The target is the toxin component of a bacterial toxin-antitoxin system.

Target sequence: MKYVDWDETKNKLLKRDRDVCFEDVMIAIDEGGALDLIPHPNQKKYPQQQIIVVNINGYAYLVPFVENNEAMFFKTIIPSRKATKKYLIQKS

Starting binder, a nanobody numbered sequentially rather than by an antibody scheme: QLQLVESGGGLVQAGGSLRLSCTASGSTGLAGWFRQGPGKEREFVAYIFRGAANGRYADSVKGRFTISRDNAKNTLYLQMNSLKSEDTAVYYCAALNPRYGRALVWGKGTRVTVSS

Predicted complex (target, then binder):
Amino acid sequence: MKYVDWDETKNKLLKRDRDVCFEDVMIAIDEGGALDLIPHPNQKKYPQQQIIVVNINGYAYLVPFVENNEAMFFKTIIPSRKATKKYLIQKS
Amino acid sequence: QLQLVESGGGLVQAGGSLRLSCTASGSTGLAGWFRQGPGKEREFVAYIFRGAANGRYADSVKGRFTISRDNAKNTLYLQMNSLKSEDTAVYYCAALNPRYGRALVWGKGTRVTVSS
């Protein structure tokens, strides 16, 4: 039984349009690239969504997901300059 | 094959504390704790991503339980404070490694009994 899941059609579109996919997110998480876990900033429109901030090859992406006791469902992958500045731009 | 071994369970009085440990045979990207009380379904307690400073918690344990990990030792911890009788359960370590797919791998569990 999968604990982490996603829409395969969405995954294909992300690969085509953004050159990233949910498998890249899983690999990044396994490598310690999960930088933060935050609630979705628009709780009115997206109540109960959480966001993983993930480092993929030196750039930060936002990965919104929903969850219950049985699974996490990843919704999309959004490149973020703001998150890259906040979490990854450091002197050392 | 990823293997998980829990320890630290035992008997404790209400209001007391316990610390559970889970040692993994390899790296884990996502790791957490679930529990199953007598006659109940297994329920989520807490999880933490590799690299993250903080975990996420079930509402029933927020403020009382703290999840953490030591990646150098491949060890996951659950600090349980202010324990209540309803925390009595078998606590299971669970983790996910992309090499094994998107399913959780489970430990055998460690028993926690909280007496009134």
């Amino acid at each position: 039984m999968k604990y982490v899941d996603w829409d395969e059609t969405k995954n294909k579109l992300l690969k085509r349009d953004r050159d990233v996919c949910f498998e890249d997110v899983m690999i990044a998480i396994d490598e310690g690239g999960a930088l933060d876990l935050i609630p979705h900033p628009n709780q009115k429109k997206y109540p109960q969504q959480q966001i993983i901030v993930v480092n993929i090859n030196g750039y930060a992406y936002l990965v919104p997901f929903v969850e219950n006791n049985e699974a996490m469902f990843f919704k999309t992958i959004i490149p973020s300059r703001k998150a890259t500045k906040k979490y990854l731009i450091q002197k050392s | 094959q990823l293997q998980l071994v829990e320890s630290g369970g035992g008997l404790v009085q209400a209001g007391g504390s316990l610390r559970l440990s889970c040692t993994a045979s390899g790296s884990t990207g996502l790791a957490g704790w679930f529990r199953q009380g007598p006659g109940k379904e297994r329920e989520f307690v807490a999880y933490i991503f590799r690299g993250a400073a903080n975990g996420r918690y079930a509402d029933s344990v927020k403020g009382r339980f703290t999840i953490s990990r030591d990646n150098a030792k491949n060890t996951l911890y659950l600090q349980m404070n202010s324990l209540k009788s309803e925390d009595t359960a078998v606590y299971y370590c669970a983790a996910l490694n992309p090499r094994y797919g998107r399913a959780l791998v489970w430990g055998k569990g460690t028993r926690v009994t909280v007496s009134s």

All structures here are computer models, and the binding outcomes are predicted from them, not measured.

## Mutant 1: Arg56→Tyr/Arg102→Asn

With the binder edits Arg56→Tyr/Arg102→Asn, predicted affinity falls below that of the starting design, which serves as the current lead. Tyr56 still rests against target Leu37 and Gln50 but loses the salt bridge to Glu67. Asn102 keeps the backbone hydrogen bonds to target Tyr3 and Val4 while giving up a salt bridge to Asp5 and packing against Trp6. Losing either charge pair could matter, and this mutant cannot separate them.

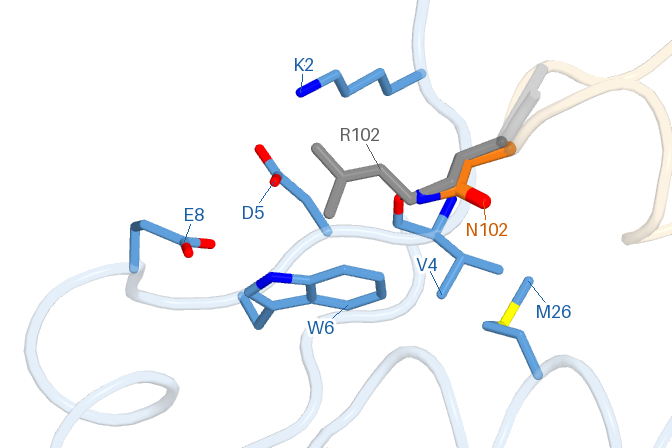
Arg102→Asn, with the old side chain in gray, the new one in orange, and target residues including Val4, Asp5 and Trp6 in blue. These views use one predicted model apiece and draw its polar contacts as dashes; the description keeps to bonds found in a majority of the models.

## Mutant 2: Arg56→Phe

Computed binding goes down with Arg56→Phe alone. The ring takes over arginine's contacts with target Leu37 and Gln50 but has no charge to offer Glu67. Contacts also shift near the target's N-terminus, where binder Leu30 and Phe34 leave Tyr3. In this background, packing at position 56 seems an inadequate substitute for the salt bridge.

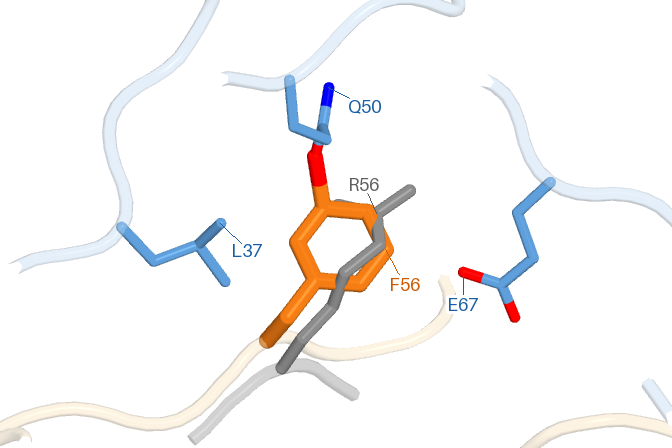
Arg56→Phe beside target Leu37, Gln50 and Glu67.

## Mutant 3: Arg56→Tyr/Arg99→Ser

Predicted affinity falls sharply for Arg56→Tyr/Arg99→Ser. Tyr56 again forfeits the salt bridge to target Glu67. Binder Arg99 has no consistent partner, and the serine replacing it only grazes target Asp30. Elsewhere, binder Phe49 loses target Met72, and binder Leu30 and Phe34 lose target Tyr3. The cost cannot be divided between the two edits.

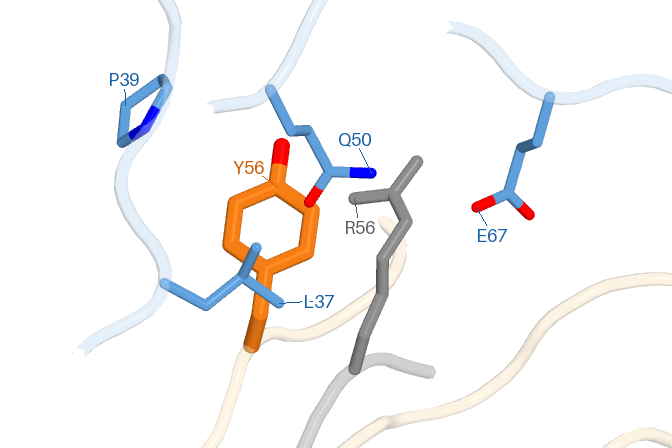
Arg56→Tyr with target Leu37, Pro39, Gln50 and Glu67.

## Mutant 4: Tyr47→Val

Tyr47→Val sends computed binding far down. The binder's tyrosine lies against target Leu37, Glu67 and Met72 and also hydrogen-bonds to Glu67, whereas valine makes no lasting contact. A short, branched side chain probably cannot reach this mixed surface, where tyrosine supplies both a ring for nonpolar packing and a hydroxyl for the carboxylate.

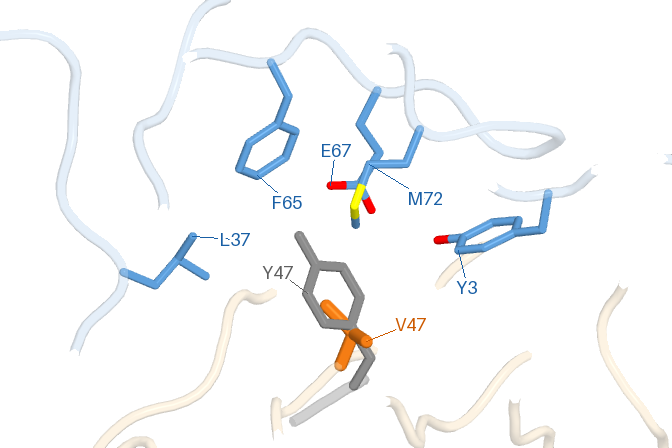
Tyr47→Val among target residues including Leu37, Glu67 and Met72.

## Mutant 5: Ala103→Glu

With Ala103→Glu, predicted affinity rises, and the mutant becomes the current lead. Both side chains merely brush the target's N-terminal residues, so direct contacts explain little. Around them, binder Leu104 gains a backbone hydrogen bond to target Lys2, and binder Phe34 and Phe49 reach target Met1 and Phe65 respectively, although some packing on target Tyr3 and Leu37 is lost. A polar residue at this edge may let the neighboring segments settle differently.

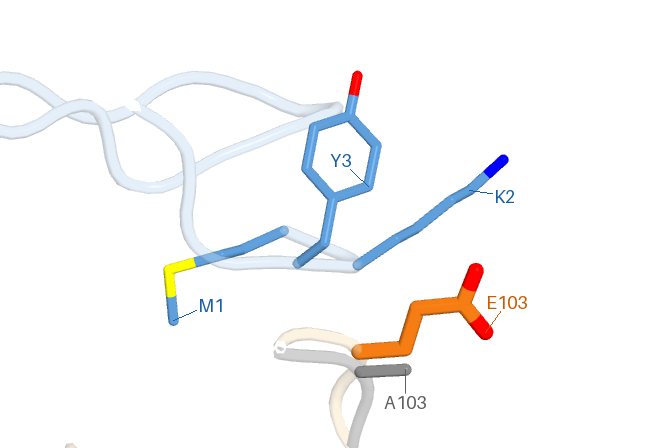
Ala103→Glu next to target Met1, Lys2 and Tyr3.

## Mutant 6: Glu103→Leu

Computed binding goes down when the new lead receives Glu103→Leu. Leucine makes a direct contact with target Met1, but binder Phe34 loses that same residue. Binder Phe49 also leaves target Phe65, and binder Arg50 loses a hydrogen bond to the backbone of target Asp30. Hydrophobic bulk here appears to rearrange the contacts without improving them, and Glu103 stays.

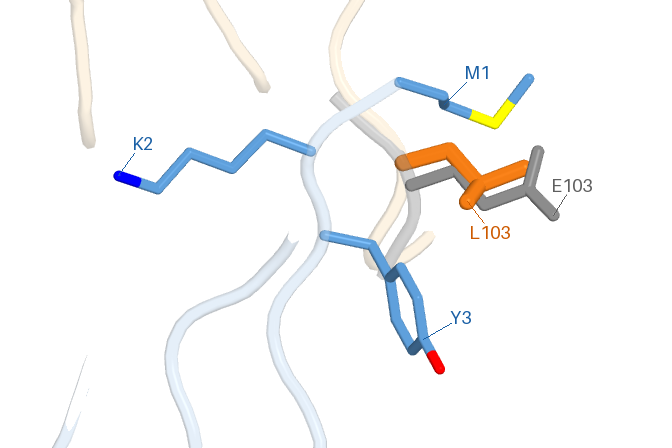
Glu103→Leu alongside target Met1, Lys2 and Tyr3.

## Mutant 7: Tyr47→Gln

Tyr47→Gln brings a large fall in predicted affinity. In the current lead, the tyrosine touches target Phe65, Glu67 and Met72 and hydrogen-bonds to Glu67. Glutamine exchanges all of this for a hydrogen bond to target Tyr3, and binder Phe49 loses target Leu37 and Phe65. Taken with the valine mutant, this suggests that neither a flexible polar group nor a small hydrophobe can replace the phenolic ring.

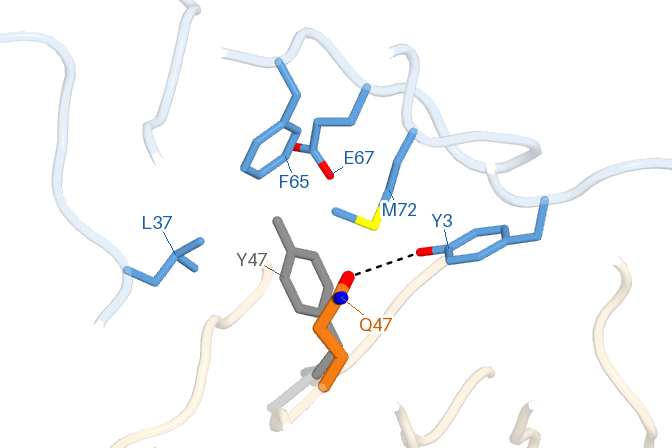
Tyr47→Gln with target Tyr3, Leu37, Phe65, Glu67 and Met72.

## Mutant 8: Pro98→Lys

Predicted affinity rises with Pro98→Lys, which joins Glu103 in the current lead. Proline touches Met26 and Asp30 on a target helix. Lysine extends along that helix over Glu23, Met26 and Ile27, and its backbone hydrogen-bonds to Asp30. Binder Asn97 now meets target Asp30 too, while binder Leu96 loosens its packing. The longer reach and a backbone NH, which proline lacks, plausibly account for the gain; the lysine forms no salt bridge in this model.

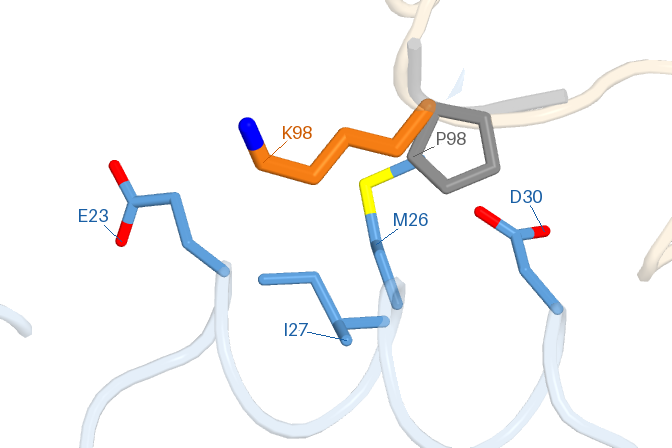
Pro98→Lys beside target Glu23, Met26, Ile27 and Asp30.

## Mutant 9: Gly29→Arg

After Gly29→Arg, computed binding goes down steeply. Glycine hydrogen-bonds to target Asp30 through its backbone. Arginine replaces that bond with a salt bridge and lies against target Met26 and Asp30, but binder Phe49, Arg50 and Asn97 lose target Phe65, Gly32 and Asp30 respectively. The likely explanation is crowding: an attractive charge pair can cost more than it returns if the side chain displaces its neighbors.

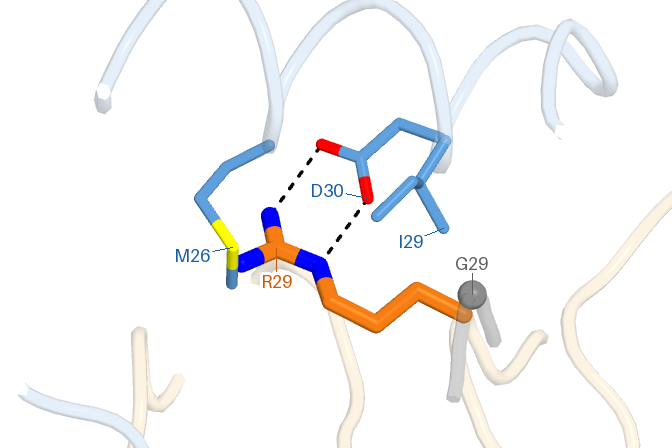
Gly29→Arg near target Met26, Ile29 and Asp30.

## Mutant 10: Arg56→Tyr

Made by itself in the current lead, Arg56→Tyr causes predicted affinity to fall a long way. Tyrosine contacts target Leu37 and Gln50, and the salt bridge to Glu67 disappears. Farther off, binder Gly29 loses its hydrogen bond to target Asp30, and binder Phe49 leaves target Phe65. In this lead, the arginine may help to hold the wider interface in register.

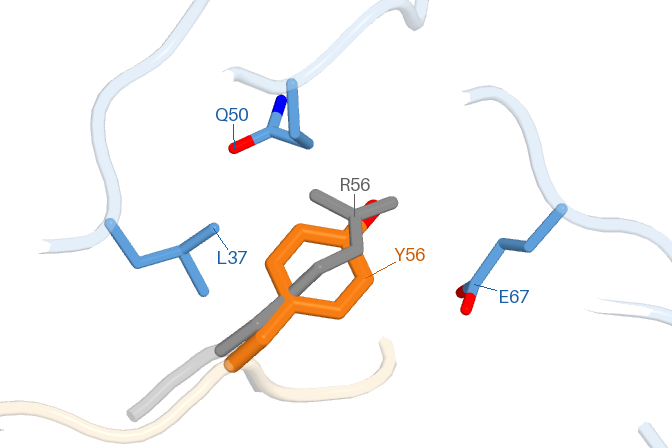
Arg56→Tyr facing target Leu37, Gln50 and Glu67.

## Mutant 11: Leu96→Phe

Leu96→Phe takes computed binding down. Leucine only skims target Val4, Met26 and Asp30 in the current lead, while phenylalanine makes fuller contact with Val4 and Met26. Binder Leu104 meanwhile trades target Met1 for Tyr3. These contacts do not explain the decline, though the larger, more rigid side chain may fit awkwardly between the target's strand and helix.

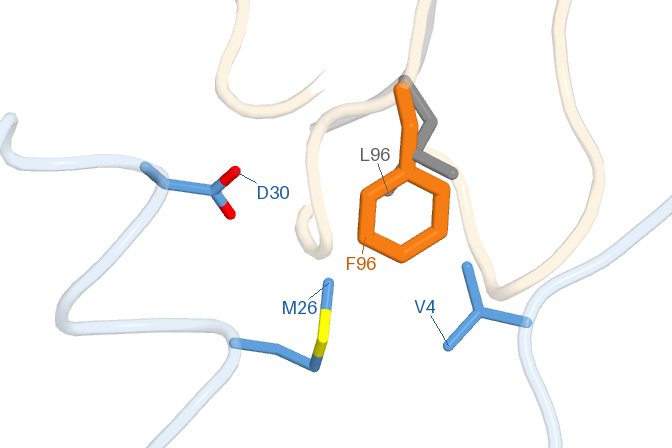
Leu96→Phe with target Val4, Met26 and Asp30.

## Mutant 12: Leu30→Arg

Predicted affinity falls heavily with Leu30→Arg. The binder's leucine rests on target Met72, a pairing of nonpolar side chains. The mutant cannot be placed reliably on the target, so its new contacts are unknown. One reasonable inference is that a long, charged side chain is poorly tolerated against this hydrophobic patch.

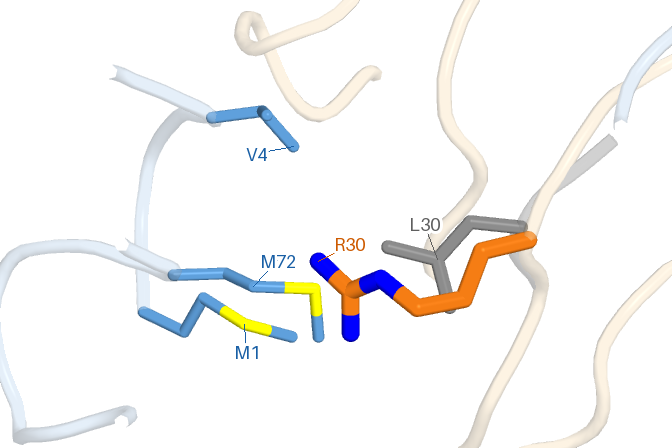
Leu30→Arg, laid onto the current lead's pose, with target Met1, Val4 and Met72.

## Mutant 13: Gly101→Tyr

For Gly101→Tyr, computed binding goes down by a wide margin. Glycine has only a glancing contact with target Met26, and tyrosine finds no stable partner. Nearby contacts reorganize: binder Gly29 and Asn97 lose target Asp30, while binder Lys98 leaves target Glu23 and forms a salt bridge with Asp30. Glycine may permit a loop shape that a bulky residue disturbs, although direct contacts cannot establish this.

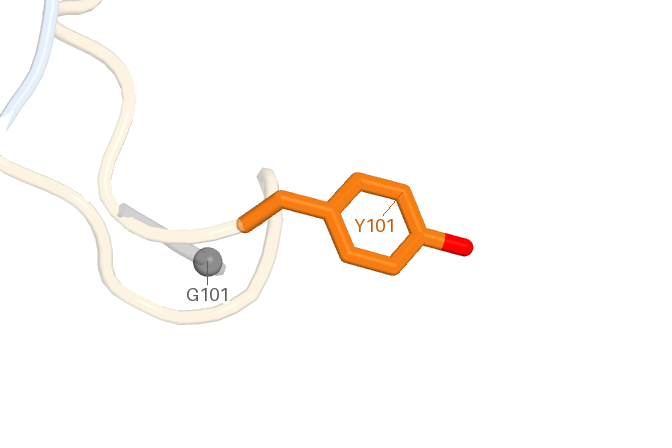
Gly101→Tyr, with no target residue close enough to be drawn.

## Mutant 14: Ala52→Val/Lys98→His

Computed binding goes up with Ala52→Val/Lys98→His, and both edits pass into the current lead. Val52 packs against target Ala34 and Asp36, in place of alanine's backbone hydrogen bond to Ala34. His98 gives up target Glu23 but keeps Met26, Ile27 and the backbone bond to Asp30, adding packing and a further hydrogen bond to that aspartate. Binder Leu96 also regains target Val4 and Met26. Either edit, or both, could be responsible.

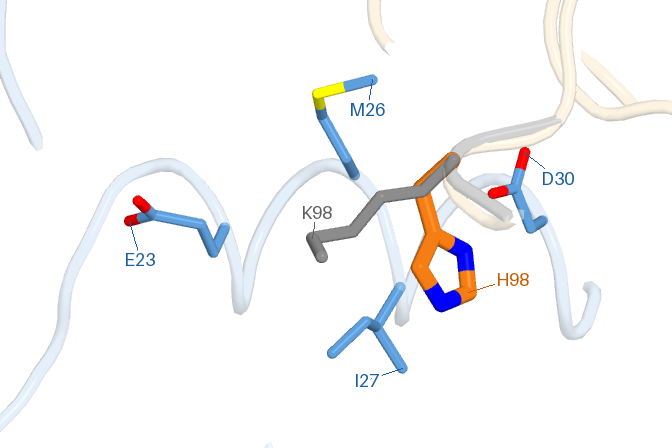
Lys98→His alongside target Glu23, Met26, Ile27 and Asp30.

## Mutant 15: Arg50→Lys

Arg50→Lys leaves predicted affinity essentially unchanged. Both side chains lie against Gly32 in a target loop, and lysine adds a hydrogen bond to the backbone of target Asp30 without evident benefit. The two long, basic residues appear interchangeable here, and the current lead keeps arginine.

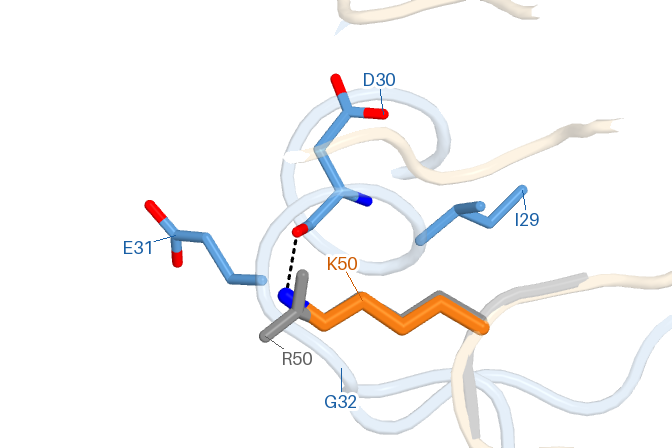
Arg50→Lys next to target Ile29, Asp30, Glu31 and Gly32.

## Mutant 16: Glu103→Ser

Computed binding holds about level with Glu103→Ser, so the edit is not carried forward. Glutamate now rests against target Tyr3, whereas serine just brushes Lys2 and Tyr3, and binder Leu96 loses target Val4. The negative charge thus seems dispensable in this lead. Polarity better fits the series at this position, since alanine and leucine each fare worse than glutamate in an earlier background.

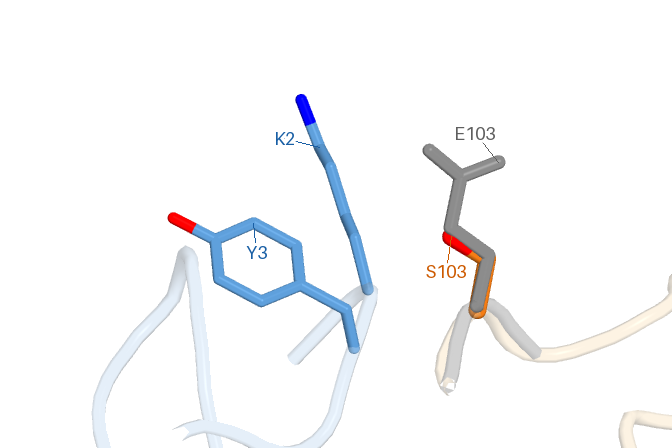
Glu103→Ser beside target Lys2 and Tyr3.

## Mutant 17: Tyr47→Val

When Tyr47→Val is made in the current lead, predicted affinity falls, though less steeply than in the starting design. Valine scarcely reaches target Glu67 and Met72, losing the hydrogen bond to Glu67 and the contact with Phe65. Binder Leu104 also parts from target Lys2. New packing of binder Leu30 and Phe34 on target Tyr3 may cushion the loss.

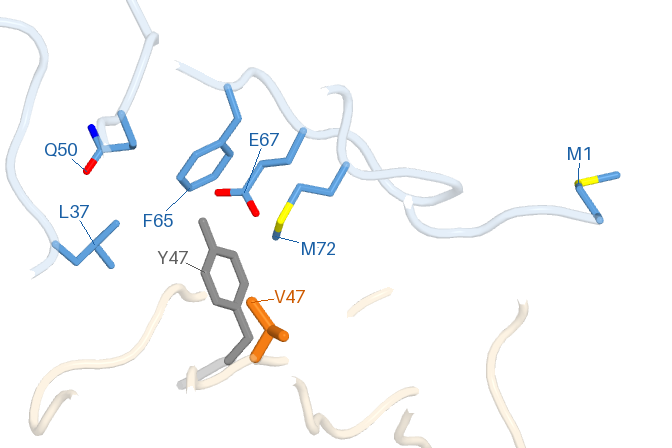
Tyr47→Val with target residues including Phe65, Glu67 and Met72.

## Mutant 18: Arg56→Tyr

In this background, Arg56→Tyr leaves computed binding about where it is, and arginine is retained. The salt bridge to target Glu67 is lost as before, and Tyr56 keeps only the contact with target Gln50. This time, however, contacts elsewhere survive, and binder Tyr47 gains a hydrogen bond to target Gln50. The lead carrying Val52 and His98 may depend less on the salt bridge, a reminder that an edit's cost can change with its surroundings.

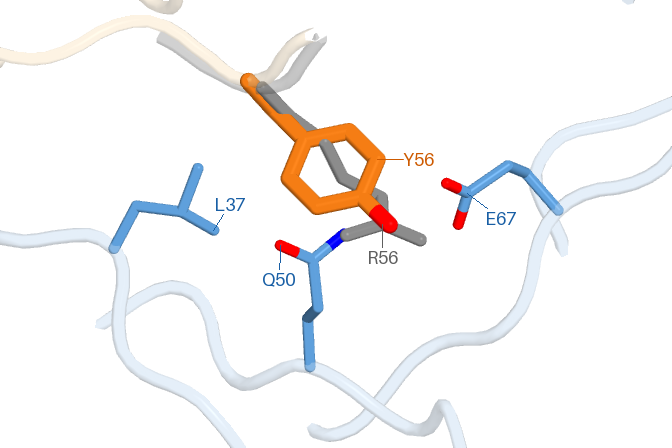
Arg56→Tyr near target Leu37, Gln50 and Glu67.

## Mutant 19: Arg102→Gly

Predicted affinity falls with Arg102→Gly. Glycine preserves the backbone pairing with target Val4 but loses arginine's salt bridges to Asp5 and Glu8 and its packing against Trp6. Binder Tyr47 also slips off target Phe65. The side chain therefore seems to contribute beyond the main-chain pairing, although glycine's flexibility may add to the cost.

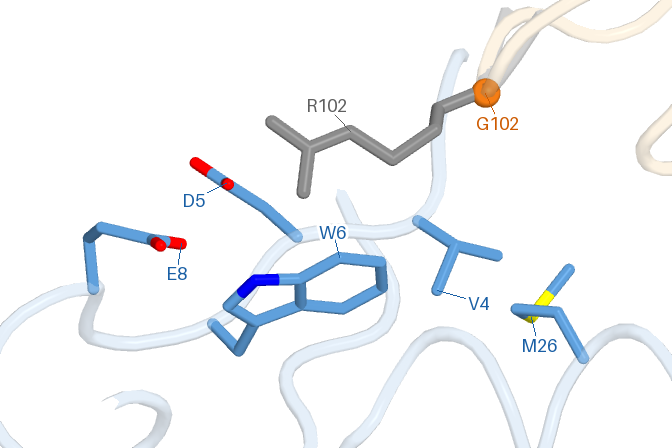
Arg102→Gly with target residues including Val4, Asp5, Trp6 and Glu8.

## What the predictions favor

The best design overall is mutant 14, which differs from the start by Ala52→Val/Pro98→His/Ala103→Glu. Its predicted affinity is far higher than the starting design's, and its interface is modeled with confidence.

Final sequence: QLQLVESGGGLVQAGGSLRLSCTASGSTGLAGWFRQGPGKEREFVAYIFRGVANGRYADSVKGRFTISRDNAKNTLYLQMNSLKSEDTAVYYCAALNHRYGRELVWGKGTRVTVSS

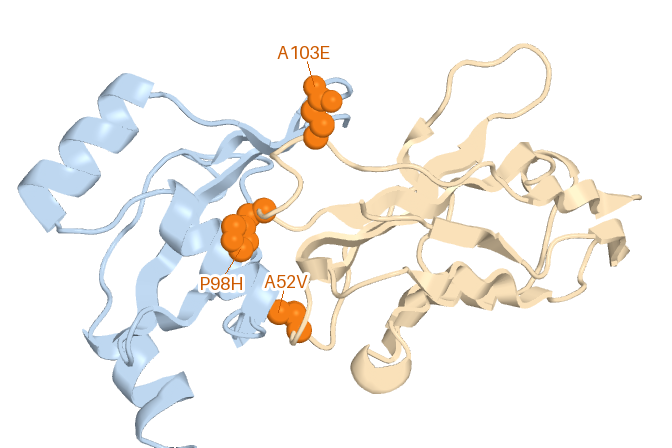
The whole final complex, with the target in pale blue, the binder in pale orange, and the side chains from Ala52→Val/Pro98→His/Ala103→Glu as orange spheres.

On the target's strands, the predictions favor aromatic and nonpolar packing with partners for Glu67. Binder Tyr47 spans target Phe65, Glu67 and Met72, and binder Leu30 also covers Met72. Binder Phe49, never varied, sits among target Ile29, Leu37, Ile52, Phe65 and Met72. Arginine is the most dependable choice at binder position 56, although tyrosine matches it in the final background.

Along the target's helix, the models favor packing over Met26 and Ile27 and hydrogen bonds to Asp30, supplied by the backbone of binder Gly29 and by position 98. Lysine there is preferred to proline, and histidine together with Val52 does better still. At the target's N-terminal strand, they favor backbone pairing through binder residues 102 and 104, with Arg102 reaching target Asp5, Trp6 and Glu8. Binder position 103 appears to suit a polar residue, and position 50 accepts either arginine or lysine.

The predictions argue against removing the binder's ring at 47, putting arginine at 30, stripping the side chain from 102, or adding bulk at Gly29, Leu96 or Gly101. They give little reason to pursue an extra contact or salt bridge when it comes at the expense of the surrounding fit.